# Mutational analysis of a nanobody designed against a RimI-like enzyme

The target is the ribosomal protein S18 acetylase RimI-like enzyme from Acidobacteriaceae.

Target sequence: MAFTIRPGELGDAAGIALVHVQSWKSTYRGIVPDTYLAALEIESRAEMWKGQLLSGDSLIFVAEDESGVVGFAAAGSLRESVDDYDAELYAIYLLDTRQRQGAGRMLVHALAVGLRARGFKSFLVWVLEQNPSVSFYKSLGGVQVAQKSVEIGGVYLPEIACGWSSIDQLVL

Starting nanobody, numbered sequentially along the chain: QVQLVETGGGLVQPGGSLRLSCTASGFTFKNNIMTWYRQAPGKQRELVAVIDVRSGRTNYTDSVRGRFTISRDNTKNMVYLQMNSLKPEDTAVYYCNVVGTPSWGQGTQVTVSS

Computed backbone of the complex, before any changes:
Amino acid sequence: MAFTIRPGELGDAAGIALVHVQSWKSTYRGIVPDTYLAALEIESRAEMWKGQLLSGDSLIFVAEDESGVVGFAAAGSLRESVDDYDAELYAIYLLDTRQRQGAGRMLVHALAVGLRARGFKSFLVWVLEQNPSVSFYKSLGGVQVAQKSVEIGGVYLPEIACGWSSIDQLVL
Amino acid sequence: QVQLVETGGGLVQPGGSLRLSCTASGFTFKNNIMTWYRQAPGKQRELVAVIDVRSGRTNYTDSVRGRFTISRDNTKNMVYLQMNSLKPEDTAVYYCNVVGTPSWGQGTQVTVSS
């Protein structure tokens, strides 16, 4: 194993932001407007993550290797009500060079255990229908439980929610 | 490299008590989430208890809630599982683990039998 999974710390904000911006630009090219992707700034994302790390409201884990933070994931309570669900994956991203090495599964597991400690019982993620990571969530046992439209950069895109009715499906 | 050593298991009669200990090294203990899992013969490993070491927040699987207590000692880098009112169905090998590591210790055997 060439990387470690650990709770995010305040000093990780810049590394998390770098992964976030780079992963958005690579994942959503051709899906989200190019002008929106071009406007993403690492420094503003770092300030946002610094605030999240300081507040402690969200659970944040990082994947780290010798070069620094190469992946992260964040979760907490639902941002929009979905019947029978109480927790949400806000973000999970890995640099392209570290994908398909098990880090994504390990990040989800870490979040699930942390959410369990906070008393959450179920879990879902909103994901653009066109995002290839839909297959990743389904491979973890997620099933589609909801659908909506989201506006990004002035366009409306379909999103689905992949859900786990028991978070214990993810803590093993 | 994360290292976890479980101790404190043994043979106990139904209704008895045991205190398991987990010594942890190779990571930042006070900022992590620690767990106890158990595995009975022929069954899948199951989560028993979890503690966020930083905040002290805990949770338990329903079958042990009210009987087991997870706790920590940050000065000794230790996590404990106090097991009270033990039942035969609690018989298992108990493992501690830190979130984010795929490796497991050898565990400690708990046997509840008359």

All structures here are predicted, and every binding outcome is computed from their interfaces rather than measured.

## 1. Asn32 to Ile

With Asn32 mutated to Ile, the predicted association with the target seems to deteriorate. Asn32, in CDR1, rests against target Pro7, whereas Ile only grazes that ring and binder Asn31 takes up the contact. The branched side chain may fit less well despite its greater hydrophobicity. The starting design remains the template.

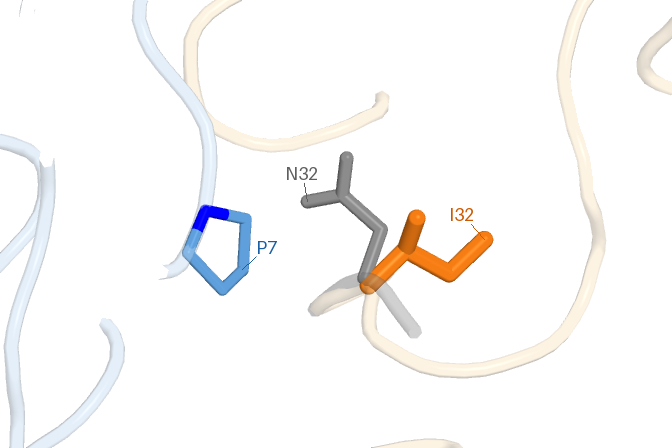
Asn32 to Ile beside target Pro7, with the old side chain in gray, the new one in orange and target residues in blue. Only one of the repeated predictions is pictured each time, with dashes for its possible hydrogen bonds; only those that persist from model to model count as bonds in the text.

## 2. Val99 to Ile

For Val99 to Ile, the predicted binding outlook is strongly negative. Val99, in CDR3, sits against a hydrophobic patch formed by target Phe61, Ala110 and Val113. With Ile, no reliable complex is obtained, which suggests little room for even an extra methylene group. Val99 stays.

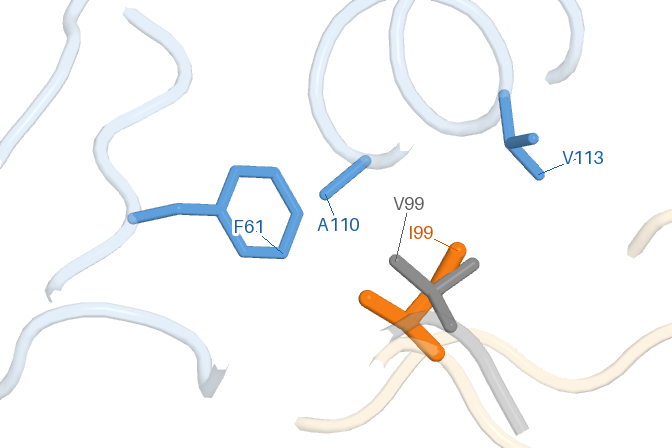
Val99 to Ile with target Phe61, Ala110 and Val113.

## 3. Thr58 to Tyr

After Thr58 is mutated to Tyr, the binder is predicted to bind more tightly. Either residue at this CDR2 position only brushes target Ala117, although framework Tyr37 gains a hydrogen bond to target His109. The local contacts do not explain the gain, which may be indirect. This variant becomes the template.

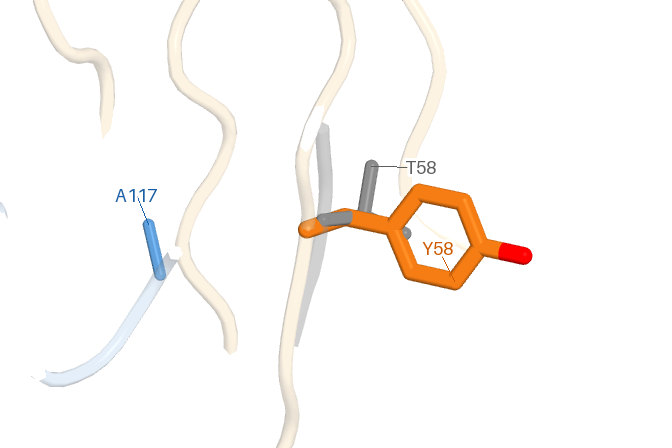
Thr58 to Tyr near target Ala117.

## 4. Arg57 to Phe

If Arg57 is replaced by Phe, binding is expected to rise. Arg57 lies against target Arg118 and hydrogen-bonds to its backbone, while Phe lies against both Ala117 and Arg118. Removing a positive charge beside a target arginine plausibly outweighs the loss of that bond and of the one between binder Tyr37 and target His109. Phe57 joins Tyr58 in the template.

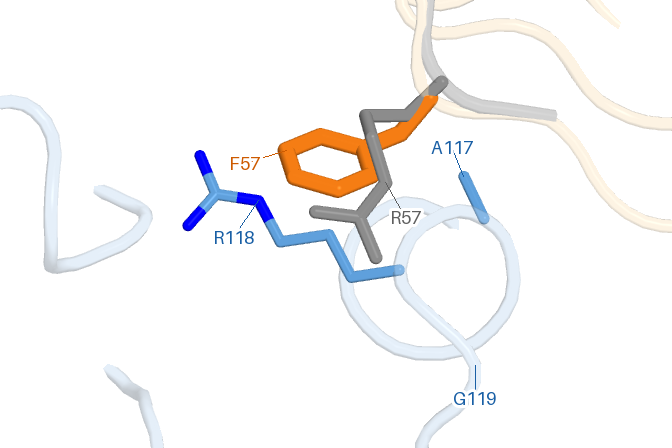
Arg57 to Phe with target Ala117, Arg118 and Gly119.

## 5. Gly100 to Tyr

Mutating Gly100 to Tyr likely disfavors complex formation in the model. The CDR3 glycine scarcely reaches target Ile5 and Met106, whereas Tyr presses against both and against His109. The added contact brings no benefit, perhaps because the large ring crowds the target helix. The template keeps Gly100.

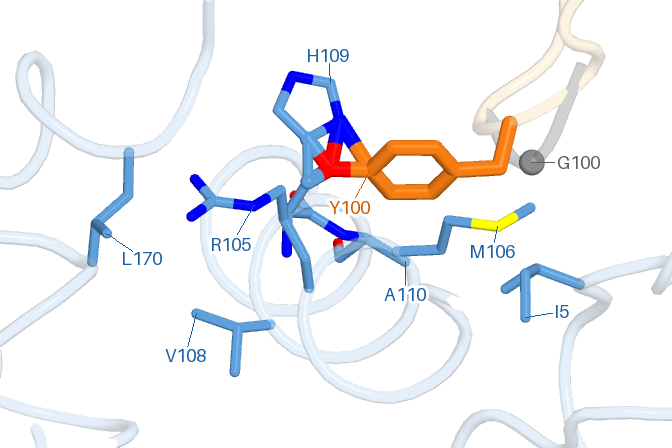
Gly100 to Tyr with target Ile5, Met106, His109 and nearby residues.

## 6. Phe57 to Leu

The Phe57 to Leu variant is predicted to engage the target less strongly than the template does. Leu preserves the contact with target Arg118 but gives up Ala117. Its branched shape may suit this surface less well than a flat ring, and Phe57 is retained.

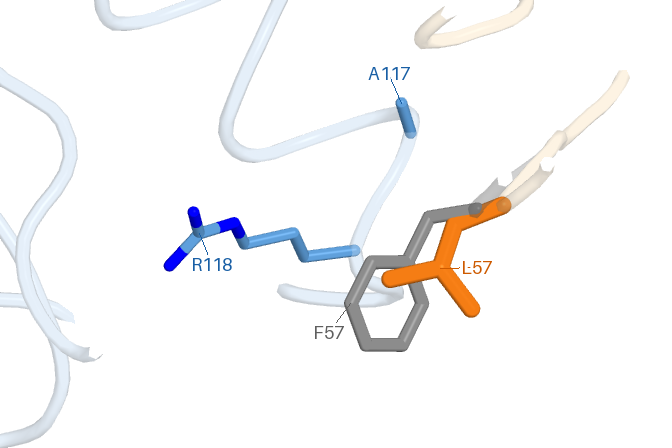
Phe57 to Leu with target Ala117 and Arg118.

## 7. Asn59 to Asp

With Asn59 mutated to Asp, the modelled association seems to deteriorate sharply. Asn59, in CDR2, hydrogen-bonds to the backbone of target Arg116 and touches Ala117. Asp instead forms salt bridges with target Arg116 and Lys121, and binder Asp52 pairs with target Arg118. However, binder Arg65 now approaches the like-charged Lys121, and binder Tyr37 loses its hydrogen bond to the backbone of target Val171.

Asp lacks the amide donor of Asn, and exposed salt bridges probably compensate poorly for a backbone anchor. Asn59 is kept.

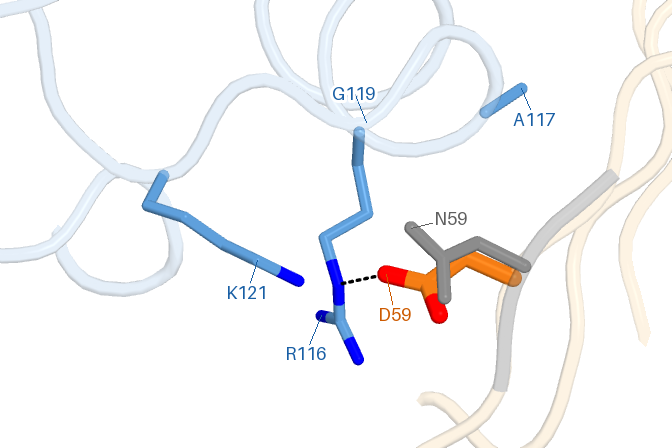
Asn59 to Asp with target Arg116, Ala117, Gly119 and Lys121.

## 8. Val50 to Ala and Val99 to Pro

For Val50 to Ala together with Val99 to Pro, the computed outlook is strongly negative. In the template, CDR2 Val50 meets target Arg116 and Ala117, while Val99 covers Phe61, Ala110 and Val113. The variant yields no trustworthy binding arrangement. Ala removes hydrophobic bulk and Pro restricts the backbone, but their effects cannot be separated. Both valines stay.

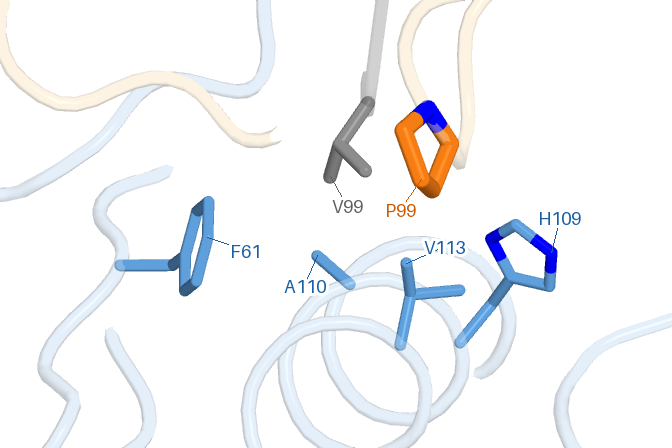
Val99 to Pro, with the variant overlaid on the earlier design's pose, beside target Phe61, His109, Ala110 and Val113.

## 9. Asn32 to Tyr and Phe57 to Tyr

After Asn32 and Phe57 are both mutated to Tyr, the binder is expected to bind more loosely. Tyr32 extends the contact with target Pro7 to Arg6, and Tyr57 meets Ala117 and Arg118 as Phe does. Binder Tyr37 regains its bond to target His109, and binder Val50 reaches target Val113. These contacts do not account for the decline, which cannot be assigned to either mutation. Neither is adopted.

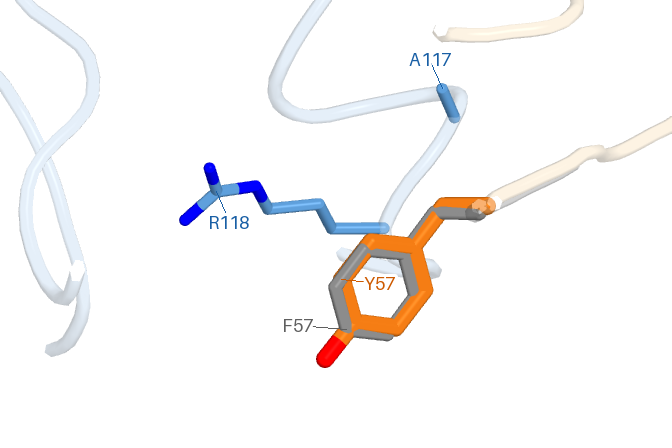
Phe57 to Tyr with target Ala117 and Arg118.

## 10. Tyr58 to Ser

If Tyr58 is replaced by Ser, predicted binding goes down. In the current template, the Tyr58 backbone hydrogen-bonds to that of target Ala117, whereas Ser makes only glancing contact. Binder Ile33 also shifts from target Phe61 to Val113 and Gly114, and binder Tyr37 meets target Leu172. Since Tyr outperforms both Thr and Ser, its ring may help position the CDR2 backbone. Tyr58 remains.

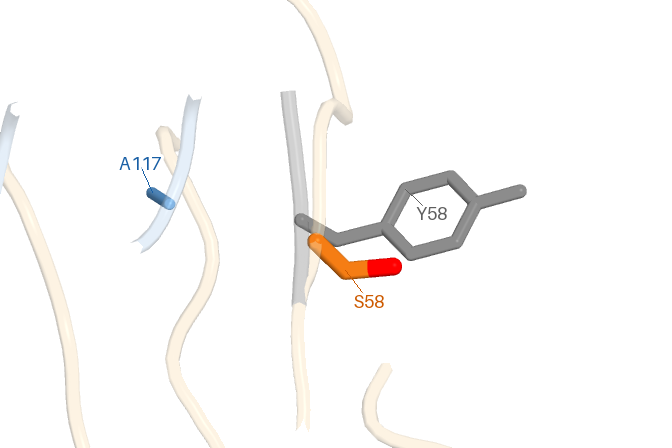
Tyr58 to Ser near target Ala117.

## 11. Asn32 to Tyr and Phe57 to Met

Combining Asn32 to Tyr with Phe57 to Met likely disfavors the modelled complex. Tyr32 again adds target Arg6 to the Pro7 contact, while Met57 holds Arg118 but loses Ala117. Binder Arg54 also comes near target Arg118, a possible source of repulsion. Tyr32 is common to this variant and variant 9 but is never tested alone, so the cause is unresolved. The template is unchanged.

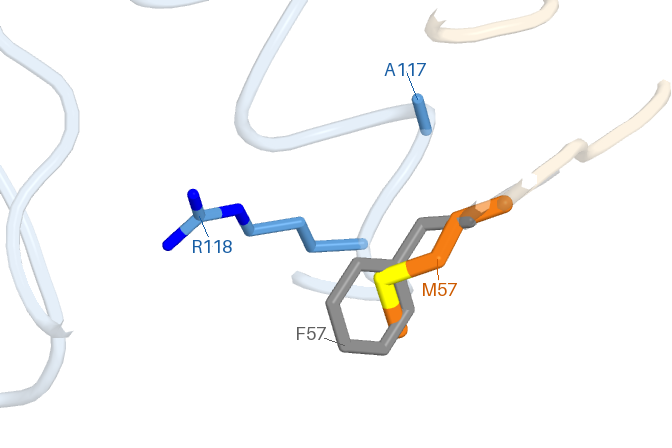
Phe57 to Met with target Ala117 and Arg118.

## 12. Phe57 to Ser

The Phe57 to Ser variant is predicted to engage the target about as strongly as the template does. Ser touches target Arg118 but not Ala117, and the bond from binder Tyr37 to target His109 returns. An aromatic ring is therefore dispensable, and losing Ala117 cannot by itself explain the Leu result. Without a clear gain, the template keeps Phe57.

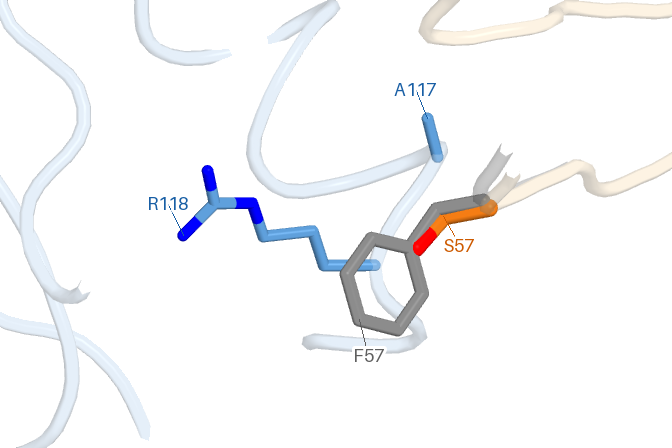
Phe57 to Ser with target Ala117 and Arg118.

## 13. Arg54 to Gly

With Arg54 mutated to Gly, the computed association seems to weaken greatly. This CDR2 arginine only skims target Pro7, Gly8 and Glu9, and Gly makes no persistent contact. Elsewhere, binder Val50 gains target Val113, and binder Asp52 forms a salt bridge with target Arg118. Such light contacts hardly explain so large a loss, although Gly may loosen the loop or forfeit a longer-range attraction to Glu9. Arg54 is retained.

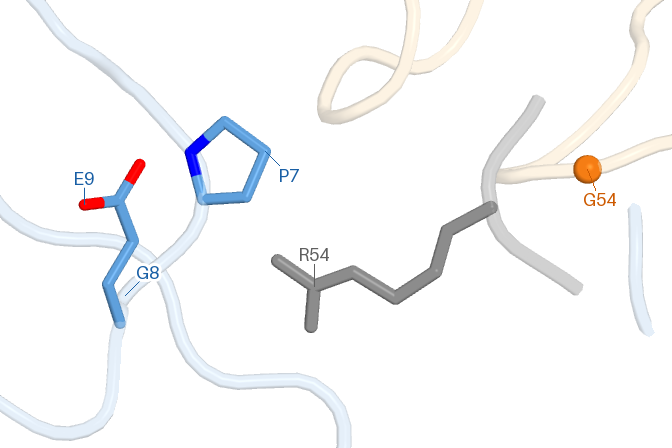
Arg54 to Gly with target Pro7, Gly8 and Glu9.

## 14. Phe57 to Pro

For Phe57 to Pro, the predicted outlook is markedly negative. Pro meets target Ala117 and Arg118 just as Phe does, and binder Val50, Asp52 and Asn59 add contacts with target Val113, Arg118 and Arg116, respectively. The cost probably lies in the backbone, since Pro restricts torsion and lacks an amide hydrogen next to the anchoring residues 58 and 59. Phe57 stays.

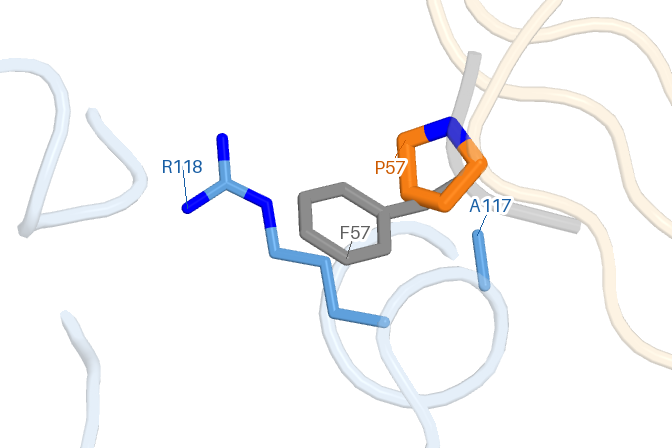
Phe57 to Pro with target Ala117 and Arg118.

## 15. Ile33 to Asn

After Ile33 is mutated to Asn, the binder is expected to bind far more loosely. Ile33, in CDR1, leans on target Phe61, and with Asn the complex can no longer be modelled reliably. A polar amide against this hydrophobic surface would presumably shed water without gaining a hydrogen-bond partner. Ile33 is kept.

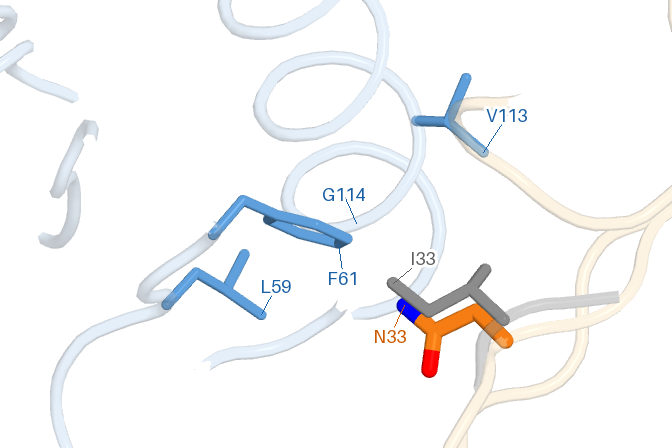
Ile33 to Asn, with the variant overlaid on the earlier design's pose, beside target Leu59, Phe61, Val113 and Gly114.

## 16. Gly100 to Thr and Thr101 to Ser

If Gly100 is replaced by Thr and Thr101 by Ser, predicted binding goes up. Where Gly only grazes target Ile5 and Met106, Thr100 settles against Ile5 and Phe61. Position 101 has no lasting target contact before or after. Binder Asn31 and Val50 gain target Pro7 and Val113, respectively, while binder Tyr37 loses its bond to the backbone of target Val171.

A compact side chain may fill space beside Val99 that Tyr overfills, although neither mutation is tested alone. Both are carried forward.

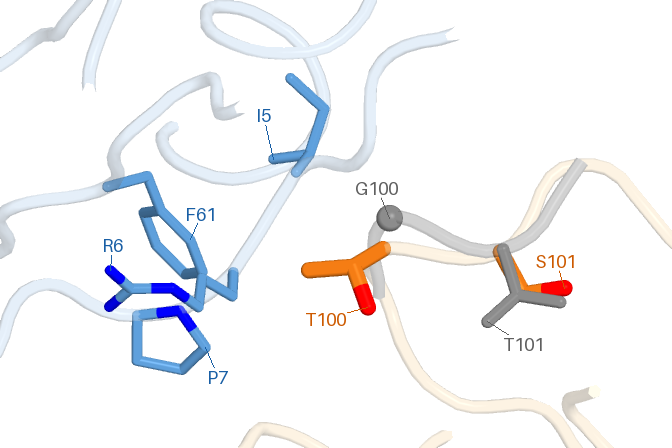
Gly100 to Thr and Thr101 to Ser with target Ile5, Arg6, Pro7 and Phe61.

## The final design and the target's preferences

Variant 16 is the best design overall, carrying Phe57, Tyr58, Thr100 and Ser101. Its interface is modelled with confidence, and its predicted binding is far better than that of the starting nanobody.

Final sequence: QVQLVETGGGLVQPGGSLRLSCTASGFTFKNNIMTWYRQAPGKQRELVAVIDVRSGFYNYTDSVRGRFTISRDNTKNMVYLQMNSLKPEDTAVYYCNVVTSPSWGQGTQVTVSS

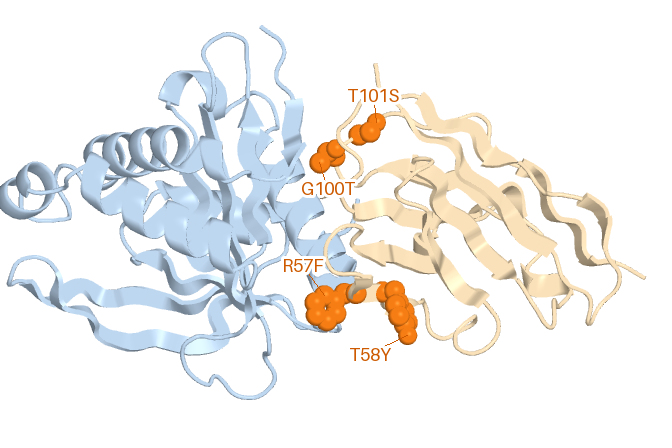
The whole final complex, with the target in pale blue, the binder in pale orange and the side chains that differ from the start as orange spheres.

The predictions favor closely fitted nonpolar contact with target Ile5, Phe61, Ala110 and Val113. On the binder, this means hydrophobic Ile33, compact Val99 and a modest side chain at position 100, with Thr succeeding alongside Ser101. Binder Val50 extends the patch to target Ala117, while framework Tyr37 and Leu47 rest against target Val171 and Arg116.

Along target Arg116 to Arg118, the predictions favor backbone hydrogen bonds from binder Tyr58 and neutral Asn59, with Phe or Ser at position 57. Near target Pro7 and Glu9, they support keeping binder Asn32 and Arg54, although Arg54 ends up close to the like-charged Arg118.

They disfavor added bulk at binder position 99, a large ring at 100, a polar amide at 33, Ile at 32, Gly at 54, Asp at 59, and Arg, Leu or especially Pro at 57. Extra contacts alone are a poor guide, since every variant that gains the salt bridge between binder Asp52 and target Arg118 is predicted to bind far less well.